# A nanobody against an ankyrin repeat protein

The target was an ankyrin repeat domain-containing protein from the Terrabacteria group, possibly a single domain of it, and the binder was a 113-residue nanobody. All structures and effects on binding described here were predicted by computer, not measured in a laboratory.

Target sequence: MNNKKRYPVLHTEEEIIQRLCFLIINKNTAEFEYRLNQGIDPNIKVEGTPILMIASQFSLIDIEDKRAFEIVQLLLRYGANPLETDLTGKNAIDLLLTESEKEEKQLQSLFPSFIPYQKREILSHVI

Starting nanobody: QVQLQESGGGLVQAGGSLRLSCAASGNSFSRYFMGWYRQAPGKEREFVAAIFREGQTEYADSVKGRFTISRDNAKNTVYLQMNSLKPEDTAVYYCASLAKFYWGQGTQVTVSS

Backbone model:
Amino acid sequence: MNNKKRYPVLHTEEEIIQRLCFLIINKNTAEFEYRLNQGIDPNIKVEGTPILMIASQFSLIDIEDKRAFEIVQLLLRYGANPLETDLTGKNAIDLLLTESEKEEKQLQSLFPSFIPYQKREILSHVI
Amino acid sequence: QVQLQESGGGLVQAGGSLRLSCAASGNSFSRYFMGWYRQAPGKEREFVAAIFREGQTEYADSVKGRFTISRDNAKNTVYLQMNSLKPEDTAVYYCASLAKFYWGQGTQVTVSS
Repeated sequence: MNNKKRYPVLHTEEEIIQRLCFLIINKNTAEFEYRLNQGIDPNIKVEGTPILMIASQFSLIDIEDKRAFEIVQLLLRYGANPLETDLTGKNAIDLLLTESEKEEKQLQSLFPSFIPYQKREILSHVI
Repeated sequence: QVQLQESGGGLVQAGGSLRLSCAASGNSFSRYFMGWYRQAPGKEREFVAAIFREGQTEYADSVKGRFTISRDNAKNTVYLQMNSLKPEDTAVYYCASLAKFYWGQGTQVTVSS
């Protein structure tokens, strides 16, 4: 493998899943964008979990590293549906909902049409 | 629920070795994506190693060449062999089924200088 920005050809969904997960862990935004631009489905699921939810989880683990969040933004830009659910019925919005101001700001930047009023209304019904 | 159980942590001198184990029960074992993370006091949790379905592995640069992740699918168990340990490796080590959002409770590794 030469070290110039040449990326291996991926032939199967399994190879694609494995590579995308590697790129999320390593926060390799350049190759991740390349793969999306080559037509990889941004709604792909890993054992029933949308890749967007996986990237979202990692952005919360390393909230100070903007590259983790950039992968979430890339997925959304290329058509990832934040309402797709995992096998438990949770979606990426459910992962990012929180009482803290920090997570609320992150949620707003991911879903610009989200209104804090809707969040307050939802929470008032959960007591 | 307790679906991942780490073991094998402890106190070791710099230059020493430890082997961590992570036993998965129920549906917590992922055939696609099992890994190890660690968290030192006052630091964010960081990636250590991952193993994928076909045996491919990834490592953080800080542990490459010193740590080896492996898996026994028949036992639903993931291992982390840690060699040439440094004081900087001191942390709580977490096993994870990352695609399924399961995390273990962690096992403490302390490397004395």

Residues are numbered sequentially along each chain, not by an antibody scheme. The starting nanobody lay across several target helices and adjoining loops. In CDR1, F33 rested on target C21, I25 and F58, while S30 and the R31 backbone hydrogen-bonded to target E47. In CDR2, F52 covered target Q18, C21 and F22, and R53 formed a salt bridge with target E14. In CDR3, L98 met target F58, A99 met target V46, and F101 lay against target T49, M53, I54 and Q57.

Each design was made from, and compared with, the best one so far, called the parent. Edits always refer to the nanobody.

## F33E and F52Y

With F33E and F52Y, predicted affinity fell sharply. No reliable pose emerged. Both phenylalanines had covered the largely nonpolar patch around target C21, where burying a carboxylate or hydroxyl could be costly, but the two effects could not be separated.

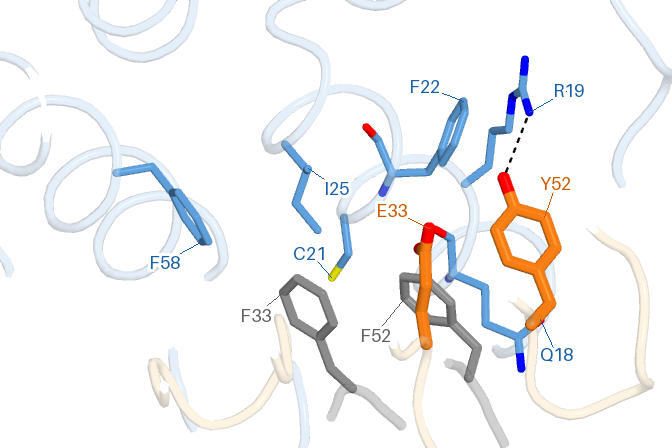
F33E and F52Y with target Q18, C21, F22, I25 and F58; old side chains are gray, new ones orange and target residues blue. The close-ups each come from a single predicted structure, whose polar contacts are dashed; some don't hold up in repeat predictions, and the text doesn't count them.

## F29S

F29S left predicted affinity about level. The phenylalanine had no consistent target contact, and serine only grazed target E47. The hydrogen bonds from nanobody S30 and R31 to that glutamate disappeared, apparently at little net cost. The parent was retained.

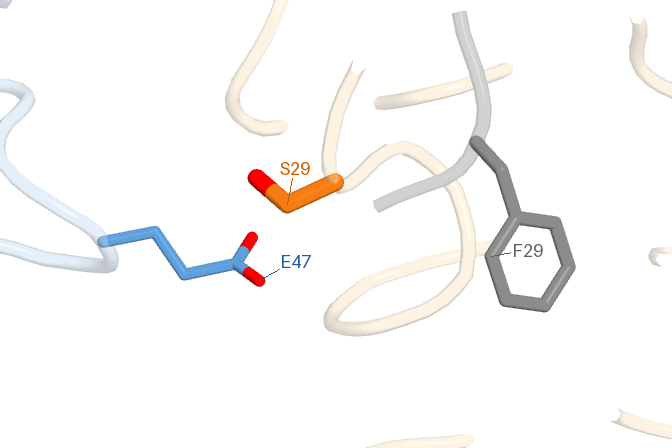
F29S near target E47, with the old binder laid onto the new pose.

## Q56V

Q56V raised predicted affinity. Glutamine had hydrogen-bonded to target Q18, whereas valine scarcely reached it, so the contacts do not explain the gain. An exposed hydrogen bond can be worth little, since water offers a substitute. This design became the parent.

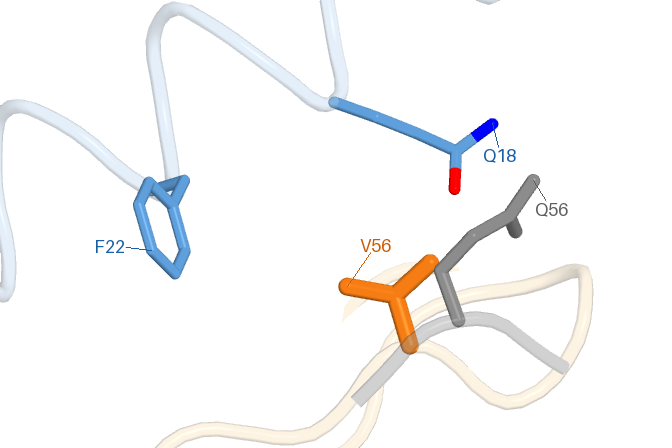
Q56V beside target Q18 and F22.

## A99L and F101G

Combining A99L with F101G brought a large fall in predicted affinity. The complex could not be placed confidently. A99 had touched target V46 and made a backbone hydrogen bond to target T49, while F101 had spanned target T49, M53, I54, Q57 and L95. Glycine has no side chain to cover that surface.

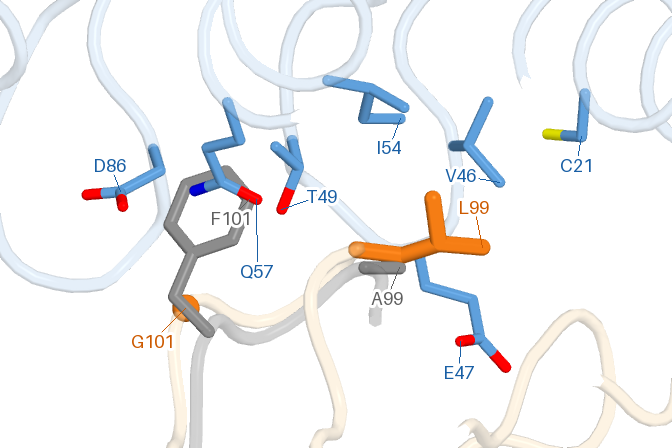
A99L and F101G with target V46, E47, T49, I54 and Q57.

## A99L and F101V

Predicted affinity also fell steeply with A99L and F101V. Again the pose was uncertain. Valine is nonpolar but much shorter than phenylalanine and may have lacked reach, although the shared leucine edit could also have been responsible.

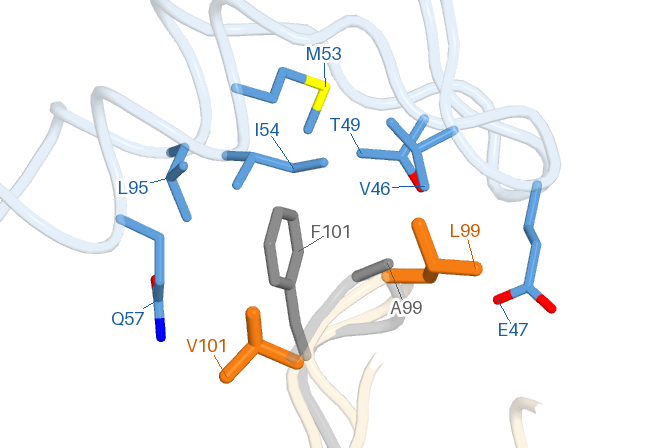
F101V and A99L, laid onto the earlier pose, with target V46, T49, M53, I54, Q57 and L95.

## A99L

A99L alone lowered predicted affinity greatly. Leucine kept the contact with target V46 and the backbone bond to target T49, and it reached target I54, which nanobody F101 no longer touched. In this parent, the two side chains may have competed for space.

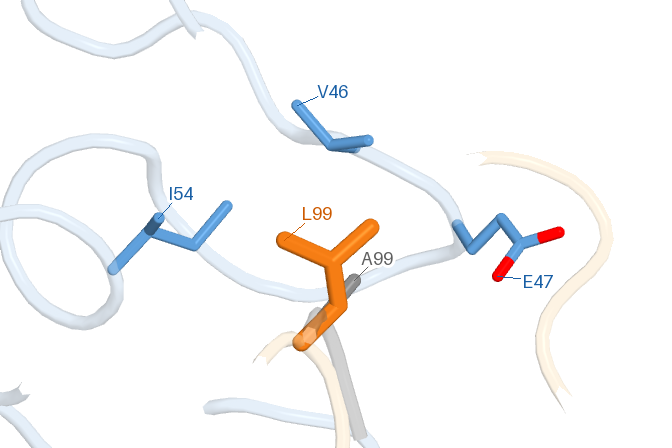
A99L beside target V46, E47 and I54.

## L98F and A99I

L98F with A99I made predicted affinity fall. The pose shifted, and residue 98 left target F58 for C21, I25 and I54. Isoleucine pressed against target V46, T49 and I54 but lacked alanine's backbone bond, and the CDR1 hydrogen bonds to target E47 were lost. The added bulk seemed to displace the nanobody.

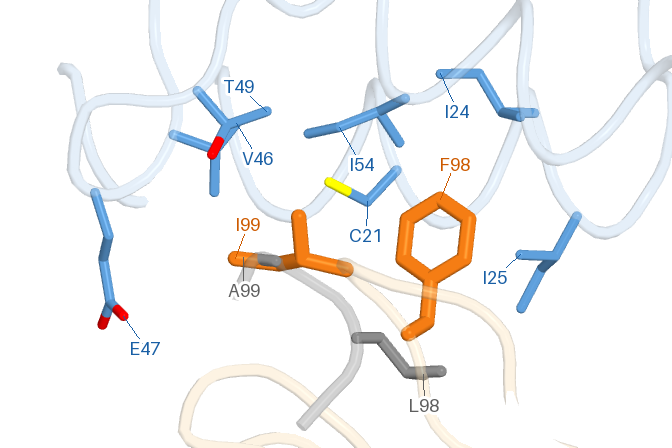
L98F and A99I with target C21, I25, V46, T49 and I54.

## Y32R and V56H

Predicted affinity declined with Y32R and V56H. Tyrosine had lain against target E14, V46 and E47; arginine touched only E47 and formed no salt bridge, despite its complementary charge. Histidine packed against target Q18, while nanobody S30 and R31 lost their bonds to E47. Reduced coverage at position 32 was one plausible cause.

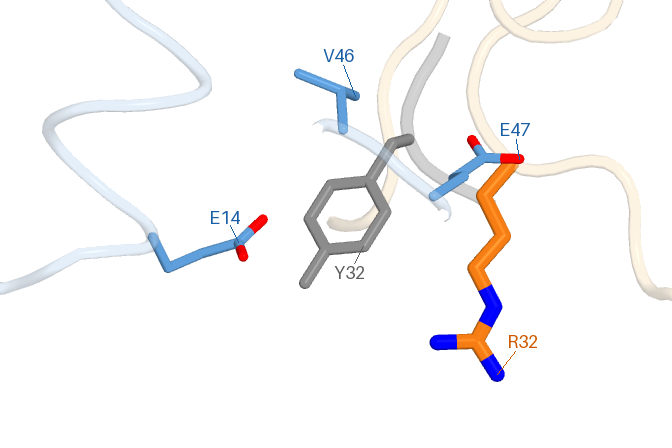
Y32R beside target E14, V46 and E47.

## R53K and A99I

The pair R53K and A99I reduced predicted affinity. Lysine preserved the salt bridge to target E14 but not arginine's packing against it. Isoleucine reached target I54 and again gave up the backbone bond to T49, perhaps because its branch close to the main chain constrained the loop.

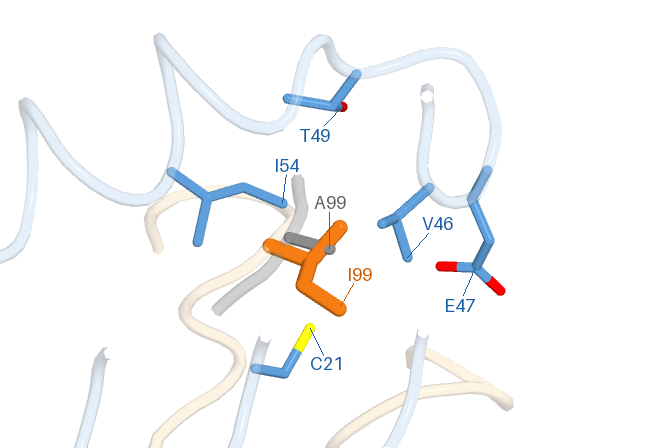
A99I with target V46, T49 and I54.

## F33L and F101G

With F33L and F101G, predicted affinity dropped. Leucine retained only target I25 of the ring's three partners, and glycine merely brushed target Q57. Nanobody L98 and A99 picked up target I61 and I54, respectively, but this apparently did not repay the lost nonpolar surface.

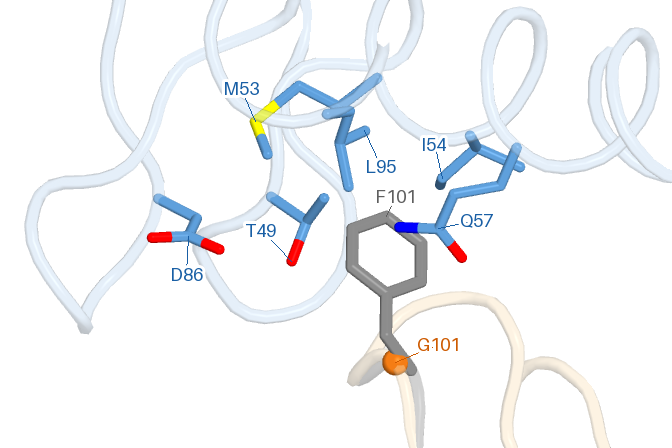
F101G with target T49, M53, I54, Q57 and L95.

## F101Y

F101Y caused a large fall in predicted affinity. No dependable pose remained. Tyrosine adds only a hydroxyl, so the site around target M53, I54 and L95 probably offered that group neither room nor a hydrogen-bonding partner.

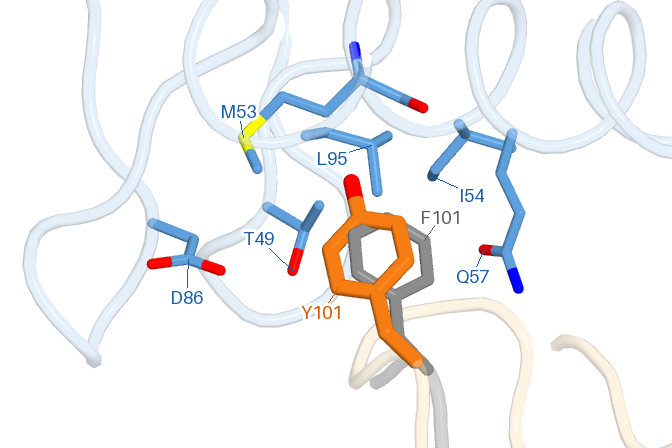
F101Y with target T49, M53, I54, Q57 and L95.

## F33L

On its own, F33L lowered predicted affinity. Leucine still met target C21 and I25 but no longer reached F58, suggesting that the larger ring filled this site better in this parent. Nanobody E44 also came near the like-charged target D62.

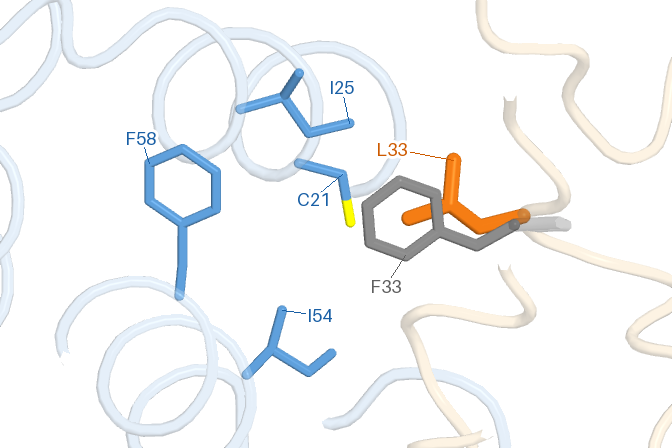
F33L with target C21, I25, I54 and F58.

## Y32F and T57S

Predicted affinity was essentially unchanged by Y32F and T57S. Phenylalanine kept target V46 and E47 while exchanging E14 for I17 and Q18, and serine lost threonine's faint contact with target F22. The hydroxyl at position 32 appeared dispensable. Neither edit was kept.

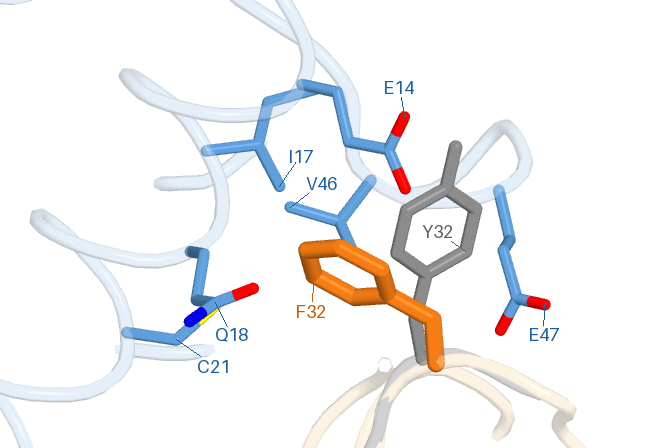
Y32F with target E14, I17, Q18, V46 and E47.

## F29S and E54N

F29S together with E54N raised predicted affinity markedly. Nanobody E54 had sat near the like-charged target E14; asparagine removed that charge and hydrogen-bonded to target Q18. S29 now packed against target E47, which lost its bond to nanobody S30 but gained one, through its backbone, to K100. Since F29S had been neutral in an earlier parent, E54N was the likelier source of the gain, though it was never tried alone. Both edits were carried forward.

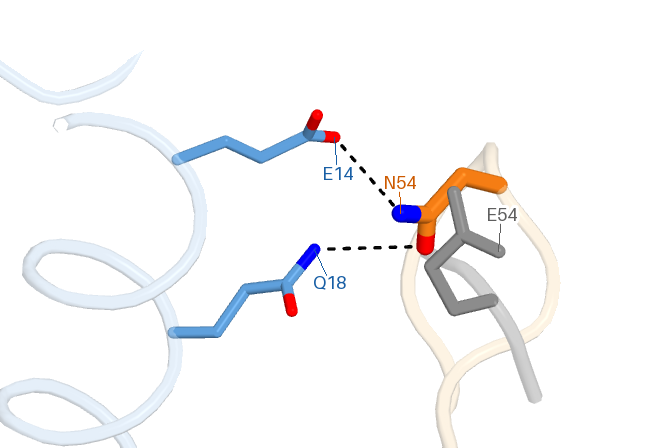
E54N beside target E14 and Q18.

## F52T and L98M

A steep fall in predicted affinity followed F52T and L98M. The pose became unreliable. Threonine was probably too small to replace the ring over target Q18, C21 and F22, but exchanging the leucine that met target F58 may also have contributed.

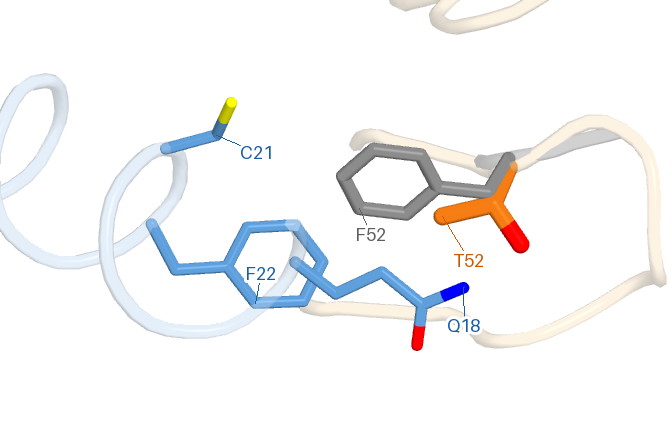
F52T, laid onto the earlier pose, with target Q18, C21 and F22.

## F33S

F33S cut predicted affinity severely. Serine abandoned target C21 and I25 and hydrogen-bonded to target E47 instead. Nanobody Y32 lost target V46 and E47, and F52 lost target F22. The new polar bonds seemed a poor exchange for this nonpolar packing.

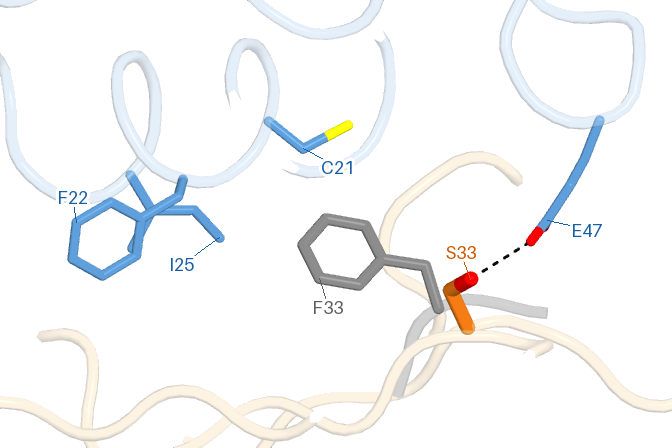
F33S with target C21, F22, I25 and E47.

## E58D and A99L

With E58D and A99L, predicted affinity rose. The shorter aspartate stayed against target F22 and added a hydrogen bond to target N26. Leucine packed on target V46, E47 and I54, and the backbone bond at position 99 moved from target T49 to Q57. Nanobody F101 also bonded to Q57 through its backbone, K100 formed a salt bridge with target D86, and S29 hydrogen-bonded to target E47.

A99L had been very costly in an earlier parent. Here a rearranged CDR3 may have made room for it, although neither edit could be credited separately. This design became the parent.

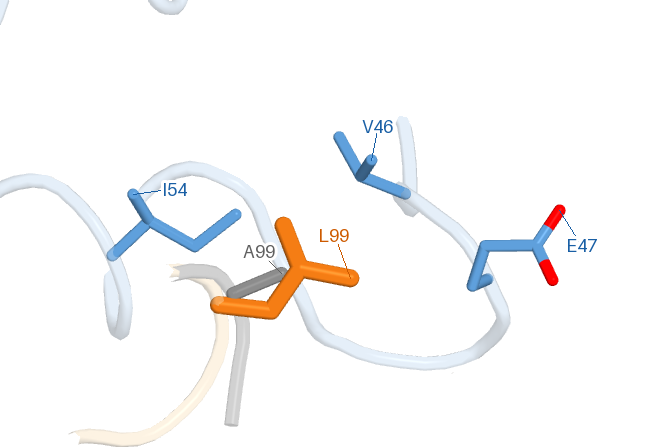
A99L with target V46, E47 and I54.

## F52R

Predicted affinity fell heavily with F52R. No convincing pose was found. Arginine placed a flexible, charged chain where a ring had covered target Q18, C21 and F22, none of which could balance the charge.

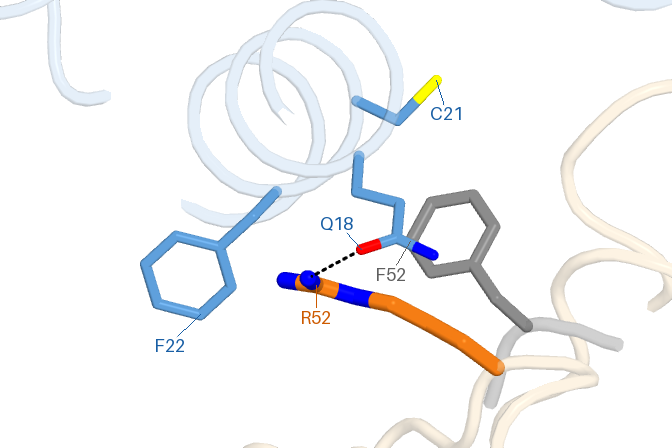
F52R beside target Q18, C21 and F22.

## F33L and F101L

F33L with F101L left predicted affinity much as it was. L33 kept target C21 but lost F22 and I25. L101 reproduced the contacts that phenylalanine now made with target Q57, F58 and I61, including the backbone bond. Nanobody N54 gained a hydrogen bond to target E14, and K100 packed against target T49 and D86, perhaps offsetting the loss at position 33. The parent stayed.

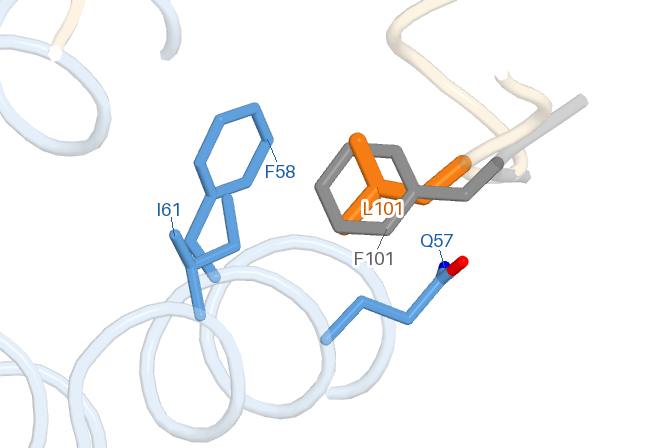
F101L with target Q57, F58 and I61.

## What the target favors

The best design carried F29S, E54N, Q56V, E58D and A99L. Its predicted affinity was far above that of the start, and its interface was modelled with confidence.

Final nanobody: QVQLQESGGGLVQAGGSLRLSCAASGNSSSRYFMGWYRQAPGKEREFVAAIFRNGVTDYADSVKGRFTISRDNAKNTVYLQMNSLKPEDTAVYYCASLLKFYWGQGTQVTVSS

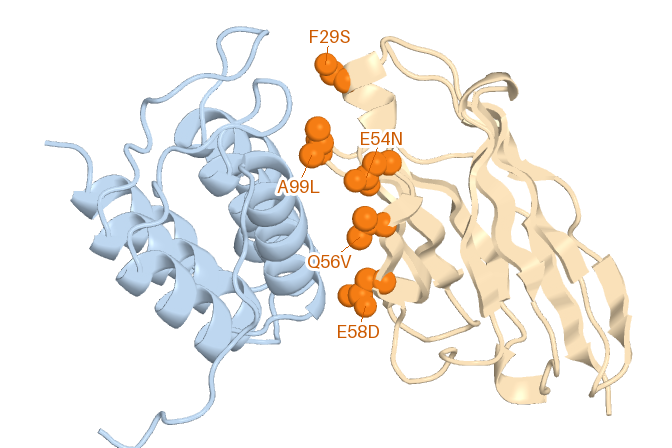
The final complex, with the target pale blue, the nanobody pale orange and side chains that differ from the start as orange spheres.

The predictions favored a nonpolar core, with nanobody F33 and F52 covering target C21, F22 and I25, and L98 against target F58. Position 101 suited phenylalanine, or leucine in the final arrangement, alongside target Q57, F58 and I61. Position 32 accepted either aromatic ring tried over target V46 and E47. Leucine at 99 was favored only in the later parent, together with D58.

At the rim, the predictions favored valine at 56 and well-placed polar groups: nanobody N54 facing target Q18, D58 facing target N26, S29 and R53 facing target E47, and K100 facing target D86. They argued against charged or small polar side chains at 33 and 52, tyrosine or very short side chains at 101, isoleucine at 99 in the combinations tried, and probably a negative charge beside target E14.